User: The target is a DUF1850 domain-containing protein from Halobacteria, possibly just one domain of it. Where does this 93-residue minibinder sit on it?

Target: MRRRRVLSAIAGGLVLSPLAATDVTALRLADPQSGETLGVERVSTGDRFAIHYVHSFDKTPIHEVYEVRDEGIVQIREEFEYHAIGLEYTEGNQTREDGFTVLHMERELGSFTIRVAKYTDQSLVIDGESRPLSAYTEEWEPVRFSVERVSYLRYLEWRLQTL

Starting binder: DEEEALFEAMDKAFEYLIKQIKKNGKIEGVDKPTAAAVFVEAFEAVGDEDDPEAIEKIMKKAIKNLPKFSGGDPKEISKAVSKFVKEIKEEDQ

Folding the sequences together gives this model.
């Protein structure tokens, strides 16, 4: 049972605060089949987040870096160790940074879905904090990432729902 | 900018509410729906305040005093919270 009780504003004829009605940008993690919100972060255009995991074969770190845009999510970089199996042959603009090979890209995804896999230590990294993807749903279940414009009040309702 | 600072103040107040709820549910006599209602009503009552620090302070004071607002119907909660916020704003002048 994955439905949370939705908390409703109780406003006996009151006018909502202009701030509560103002649209904000949210990075939303959702169950793609039910539409249930699994997690949400208030973000701004230009903000970045990453998915960190380890390569399943050689256990080396991989960082997928994304940026929030008005049109949705764009993958802007992929970072992996030099000589990581299966990654050294990727085409694209490459640089070297602090022992990592960095692939620079502009992959316009809009939204995207990841299946949770604990054995690769998948985590969401945003605002300097890291959270395992398994904290949002069960292993092998999908999590859809999207960028949405919603009222601040709606954003707070999602925050309460995902406690 | 100015609007972002206001949202950040509200975010901080909301995180404080979450910590109070997670503090093993020891807000005596207050369930989650009541706590959410107090937060929303306090937010409504602050509506014309444009100082982020004042907003955060007022919201946290309302949250800290949750037991004062529990046990009433929605209209009584709204009235009590509005009166409380107004008194705080007047005392901080």
């Amino acid at each position: 049972m994955r439905r949370r009780r939705v908390l409703s504003a109780i406003a006996g004829g009151l006018v909502l605060s202009p701030l509560a009605a103002t649209d904000v940008t949210a990075l939303r993690l959702a169950d793609p089949q039910s539409g249930e919100t699994l997690g949400v972060e208030r973000v701004s255009t230009g903000d970045r987040f990453a998915i960190h995991y380890v390569h399943s074969f050689d256990k080396t770190p991989i960082h997928e870096v994304y940026e929030v845009r008005d049109e949705g999510i764009v993958q802007i970089r992929e970072e992996f160790e030099y000589h990581a199996i299966g990654l050294e042959y990727t085409e694209g603009n490459q640089t070297r940074e602090d022992g990592f090979t960095v692939l620079h890209m502009e992959r316009e995804l809009g939204s995207f879905t990841i299946r949770v896999a604990k054995y690769t230590d998948q985590s969401l990294v945003i605002d300097g904090e890291s959270r395992p993807l398994s904290a949002y749903t069960e292993e092998w279940e999908p999590v859809r990432f999207s960028v949405e414009r919603v009222s601040y009040l709606r954003y707070l309702e999602w925050r309460l729902q995902t406690l | 900018d100015e609007e972002e600072a206001l949202f950040e103040a509200m975010d901080k107040a909301f995180e404080y509410l979450i910590k109070q709820i997670k503090k093993n549910g020891k807000i005596e006599g207050v369930d989650k729906p009541t706590a959410a209602a107090v937060f929303v009503e306090a937010f409504e009552a602050v509506g014309d305040e444009d100082d982020p620090e004042a907003i955060e302070k007022i919201m946290k004071k309302a949250i800290k005093n949750l037991p004062k607002f529990s046990g009433g119907d929605p209209k009584e909660i709204s009235k009590a919270v509005s009166k409380f916020v107004k008194e705080i704003k007047e005392e901080d002048q």

Expert: The site combines the target's Ser17 to Val24 stretch, Arg42 on a strand, and a mostly helical segment from Tyr152 to Leu163. The binder meets it with helices 1 and 2. All structures and outcomes here are predictions, and none rests on measurement.

User: Imagine a first step that changes the starting design only by E3Q/F39P. How does its affinity compare?

Expert: Predicted affinity is far lower. Binder Glu3 and Phe39 only graze target Thr22 and Leu156, respectively, yet the variant has no reliable pose. Proline may disrupt helix 2, though its effect isn't isolated.

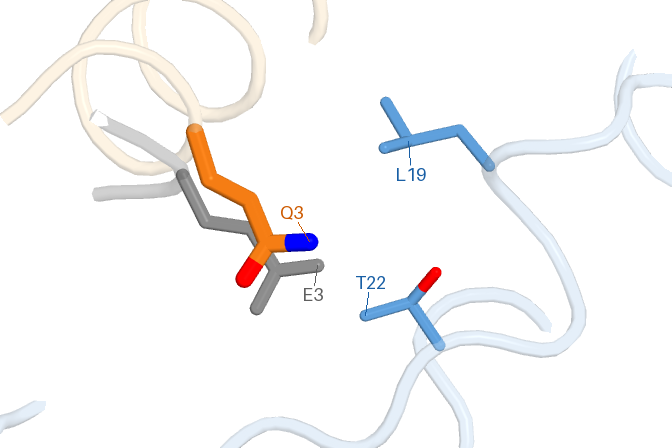
E3Q near target Leu19 and Thr22, with the old side chain gray, the new one orange and target residues blue. Only one of the repeated predictions is pictured each time, with dashes for its possible hydrogen bonds; the discussion ignores those that don't recur across predictions.

User: If F7Y/E41K/P74E is adopted, is it worth keeping?

Expert: Not especially; predicted binding barely changes, so the start remains the running best. In a shifted pose, binder Tyr7 keeps phenylalanine's contacts with target Thr22, Val24, Arg42 and Tyr152 but loses Leu19. Neither Lys41 nor Glu74 of the binder settles against the target.

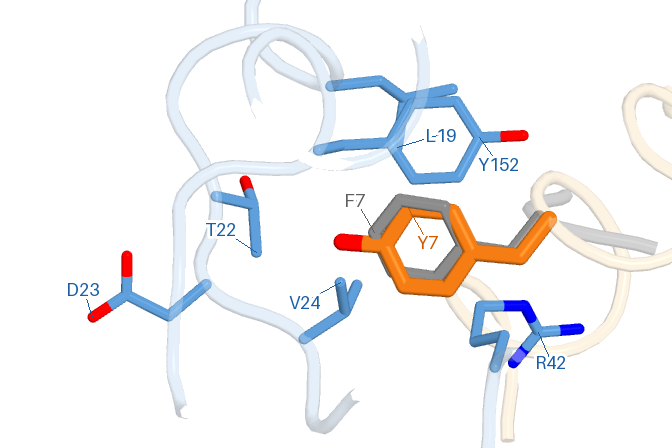
F7Y among target Leu19, Thr22, Val24, Arg42 and Tyr152.

User: Any binding benefit from L6A/F14I?

Expert: None; it is a large predicted liability, with no dependable placement. Binder Leu6 normally rests on target Leu19, and binder Phe14 on target Leu156, Arg159 and Leu160. Shrinking both may loosen helix 1 at two separate patches.

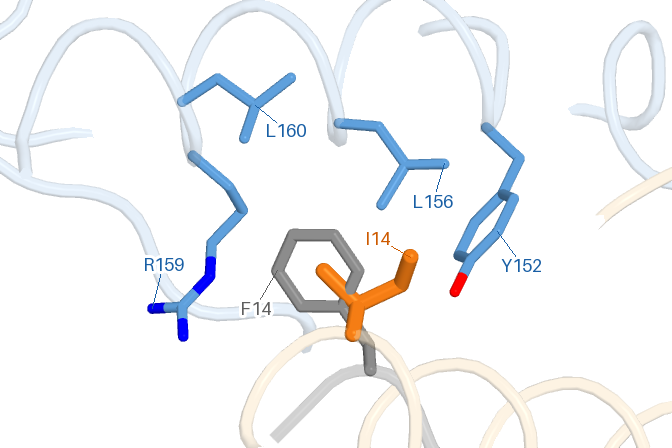
F14I beside target Leu156, Arg159 and Leu160.

User: Should F7Y/D11E/E44G be avoided?

Expert: Yes, predicted binding drops sharply, and the pose becomes uncertain. Binder Asp11 forms a salt bridge with target Arg42 and a hydrogen bond with target Tyr152. Since F7Y is tolerated in another combination, suspicion falls on the longer glutamate misfitting there, or on glycine weakening helix 2.

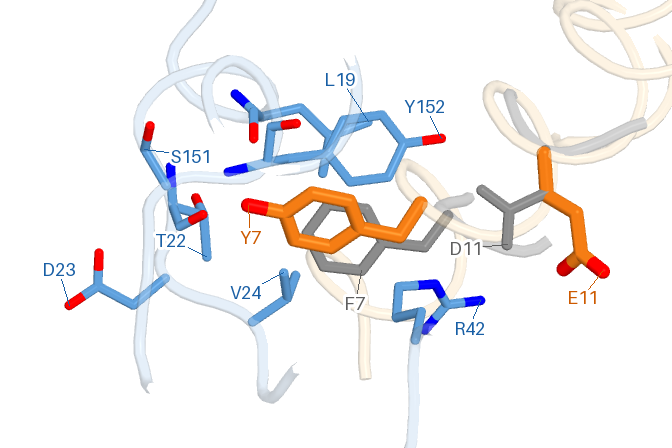
F7Y/D11E laid onto the earlier pose, near target Val24, Arg42 and Tyr152.

User: Suppose the only difference from the running best is F14A/F43S. What happens to affinity?

Expert: It is expected to fall steeply. Binder Phe43 covers target Ser17, Leu19, Ala20 and Tyr152, linking two parts of the site. Removing that ring and binder Phe14's probably strips away too much hydrophobic surface, and no convincing complex emerges.

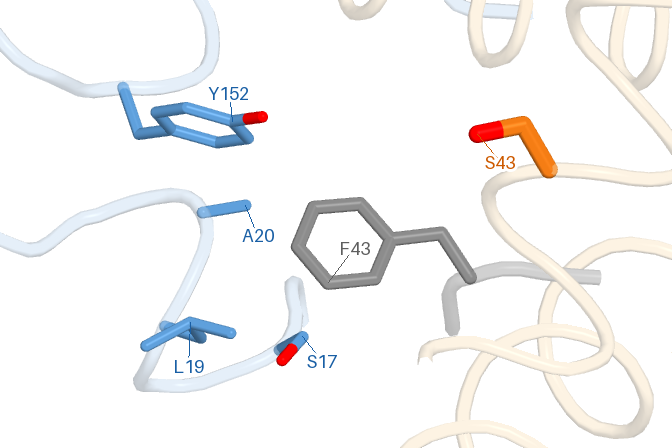
F43S on the earlier pose, with target Ser17, Leu19, Ala20 and Tyr152.

User: Would D11W/E41I be worth adopting?

Expert: No, modelled binding declines greatly, leaving no trustworthy pose. Tryptophan is bulky and cannot reproduce binder Asp11's salt bridge to target Arg42. That seems the likelier cause, since binder Glu41 only brushes target Leu14.

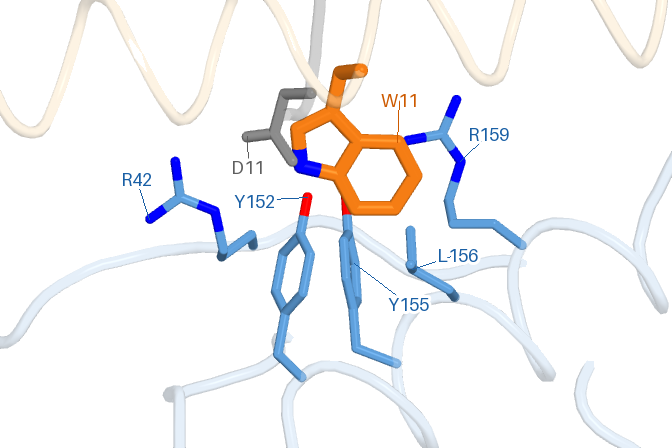
D11W on the earlier pose, near target Arg42, Tyr152 and Tyr155.

User: Does binding gain anything from E8S/F43Y/S78D?

Expert: No, the computed penalty is large, and the binder's position is unresolved. Binder Glu8 hardly reaches target Arg42, and binder Ser78 has no lasting contact. Tyrosine's hydroxyl may sit poorly by target Leu19 and Ala20, but the other replacements could also destabilize their helices.

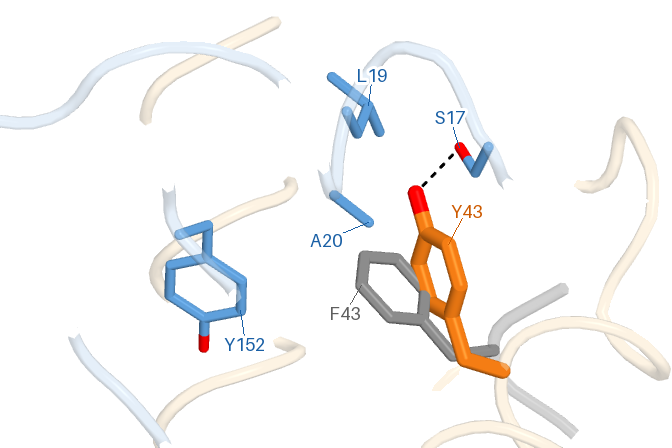
F43Y against target Ser17, Leu19, Ala20 and Tyr152.

User: Is E15K/P74S one to take or avoid?

Expert: Avoid it; predicted binding is far weaker, with no clear docking. Binder Glu15 pairs with target Arg159, so lysine plausibly turns attraction into repulsion. Binder Pro74 has no stable target contact, though replacing it might affect the fold.

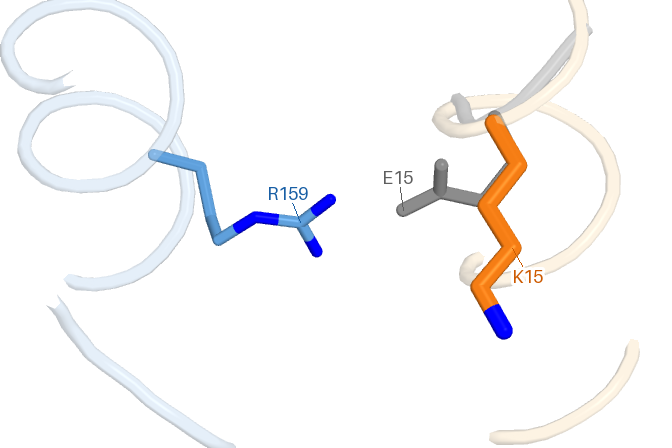
E15K on the earlier pose, beside target Arg159.

User: Picture the running best with just F14L/I18M. How does affinity compare?

Expert: Predicted affinity is higher, and this becomes the running best. Binder Leu14 keeps contact with target Leu156 and Arg159, though not Leu160, while binder Met18 takes over isoleucine's contact with target Leu163. The pose shifts, bringing binder Ile21 against Leu163 too and separating binder Glu15 from Arg159. These flexible, helix-friendly side chains may fit the target's helix better, but neither can be credited alone.

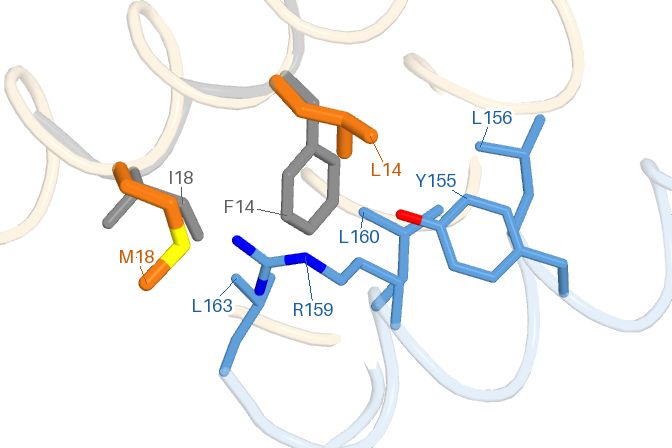
F14L/I18M near target Leu156, Arg159, Leu160 and Leu163, with the old binder laid onto the new pose.

User: On that background, is F39W/V85A worth keeping?

Expert: No, computed binding declines severely, without a credible pose. In the running best, binder Phe39 lies against target Leu160, where tryptophan may be too large. Binder Val85 has no regular target partner, so any effect there is probably indirect.

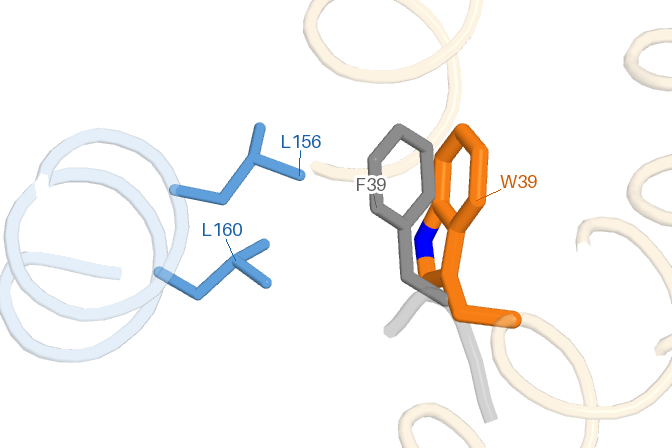
F39W on the earlier pose, beside target Leu156 and Leu160.

User: Any benefit from M10I/E44Y/G47L?

Expert: None; this step is a major predicted liability. Binder Ile10 still meets target Tyr152, which gains a hydrogen bond from binder Asp11. Binder Tyr44 reaches target Ile10, and binder Leu47 reaches target Ser17 and Leu19. However, the pose moves and binder Phe43 loses Leu19, so the added contacts may displace a more valuable one.

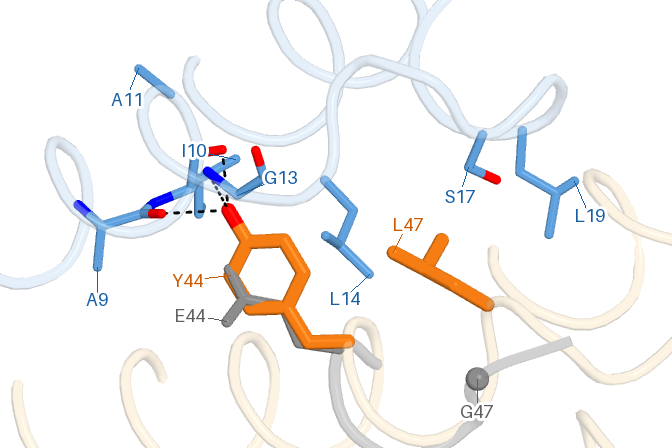
E44Y/G47L near target Ile10, Ser17 and Leu19, with the old binder on the new pose.

User: Should a designer steer clear of K32G/V40Y/E44D?

Expert: Yes, expected binding drops heavily, and no pose is secure. Binder Lys32 leans on target Leu163 and hydrogen-bonds to its backbone. Glycine removes that side chain and, like aspartate, tends to weaken helices. Binder Tyr40 might also crowd the interface; these causes can't be separated.

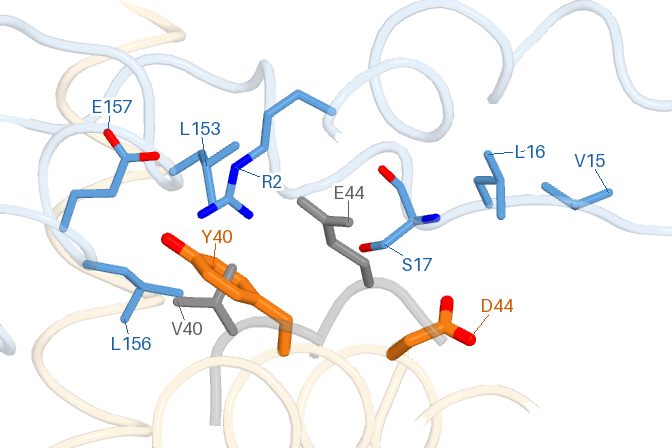
V40Y/E44D on the earlier pose, near target Leu16, Ser17, Leu153 and Glu157.

User: How would a version differing only by F39W/V40L compare?

Expert: Its modelled affinity is much lower. Binder position 39 trades target Leu160 for Leu156, and binder Leu40 merely skims target Ala9. Binder Asp11 and Met18 gain contacts in the shifted pose, but binder Lys32 loses its hydrogen bond, and binder Ala36 and Phe43 leave target Leu160 and Leu19, respectively. Both variants containing F39W fare badly, suggesting that the larger ring displaces helix 2.

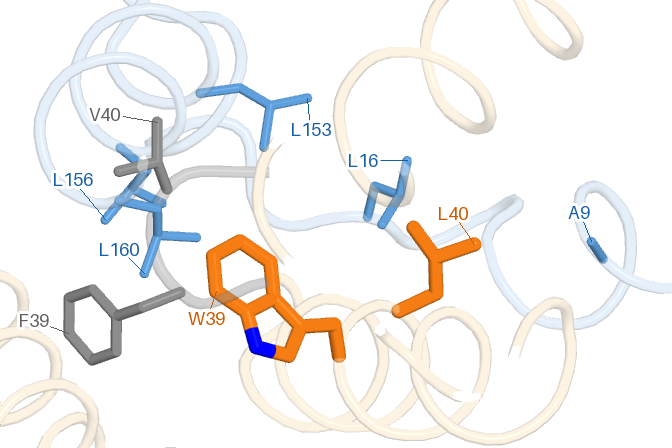
F39W/V40L near target Ala9, Leu156 and Leu160, with the old binder on the new pose.

User: Would E3N/L17M earn a place?

Expert: Not especially; predicted binding is about the same, and neither replacement is carried forward. Binder Asn3 now nestles against target Leu19, and binder Met17 against target Leu163, where their predecessors make only glancing contacts. The contacts don't explain the lack of gain.

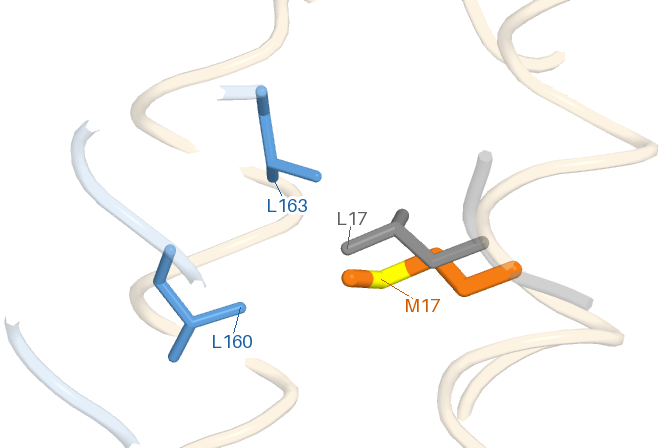
L17M beside target Leu160 and Leu163.

User: Is there any benefit from E3M/F7M/V40L?

Expert: Yes, a predicted benefit, making this the running best. Where binder Glu3 scarcely meets target Thr22, Met3 lies across target Pro18, Leu19 and Thr22. Binder Met7 retains phenylalanine's partners and adds a backbone hydrogen bond to target Tyr152. Binder Leu40 reaches beyond valine to rest on target Glu157 and Leu160.

As the pose adjusts, binder Asp11 hydrogen-bonds to Tyr152 and binder Phe43 picks up target Leu153. Fuller hydrophobic coverage is a plausible reason for the gain. V40L also appears in a poor variant with F39W, so its own contribution is unclear.

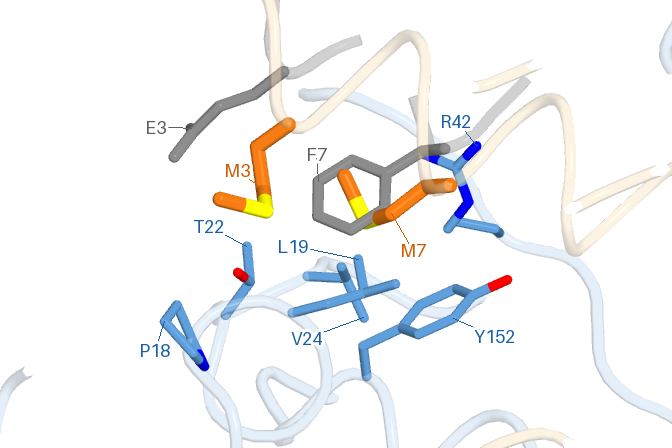
E3M/F7M among target Pro18, Leu19, Thr22, Val24, Arg42 and Tyr152.

User: Should E4N/D11T/F43L be avoided?

Expert: Yes, predicted binding falls a long way, with no well-defined complex. Binder Glu4 and Asp11 both form salt bridges to target Arg42, which neutral replacements cannot do. Leucine also offers less surface than binder Phe43 to target Leu19, Ala20, Tyr152, Leu153 and Leu156. Either loss could matter.

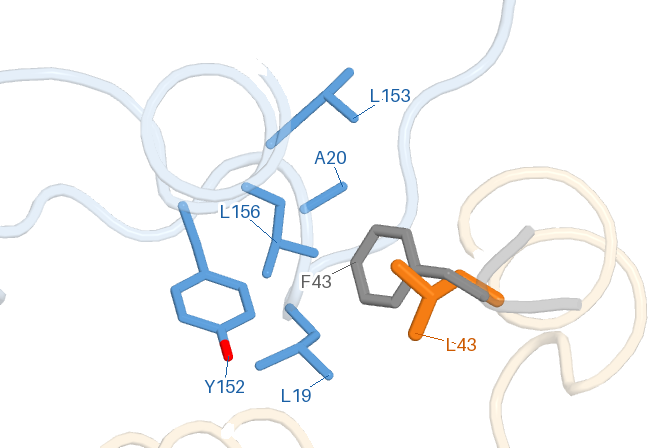
F43L on the earlier pose, among target Leu19, Ala20, Tyr152, Leu153 and Leu156.

User: Which design comes out best overall?

Expert: The one carrying E3M/F7M/F14L/I18M/V40L. It is predicted to bind far better than the start, and its interface is modelled with confidence.

Final binder: DEMEALMEAMDKALEYLMKQIKKNGKIEGVDKPTAAAVFLEAFEAVGDEDDPEAIEKIMKKAIKNLPKFSGGDPKEISKAVSKFVKEIKEEDQ

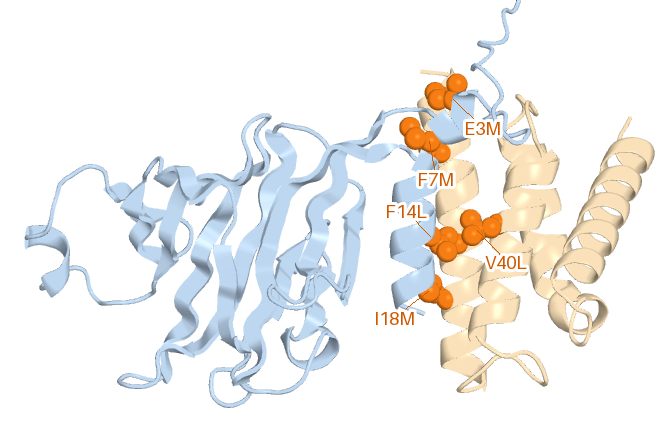
The final complex, with the target pale blue, the binder pale orange and side chains differing from the start as orange spheres.

User: What does this target want from a binder?

Expert: The predictions favor flexible hydrophobic side chains along binder helix 1: Met3, Leu6 and Met7 around target Leu19, then Met10, Leu14, Met18 and Ile21 along the target's Tyr152 to Leu163 segment. They also favor keeping acids opposite the target's arginines, with binder Glu4 and Asp11 facing Arg42, and binder Glu15 facing Arg159.

On helix 2, they favor binder Lys32 at target Leu163, binder Ala36, Phe39 and Leu40 around target Leu160, and binder Phe43 spanning both parts of the site.

Because every step combines replacements, the cautions are inferences. The predictions argue against replacing binder Asp11 or Phe43, reversing the charge at position 15, enlarging position 39 to tryptophan, or putting proline or glycine into helix 2.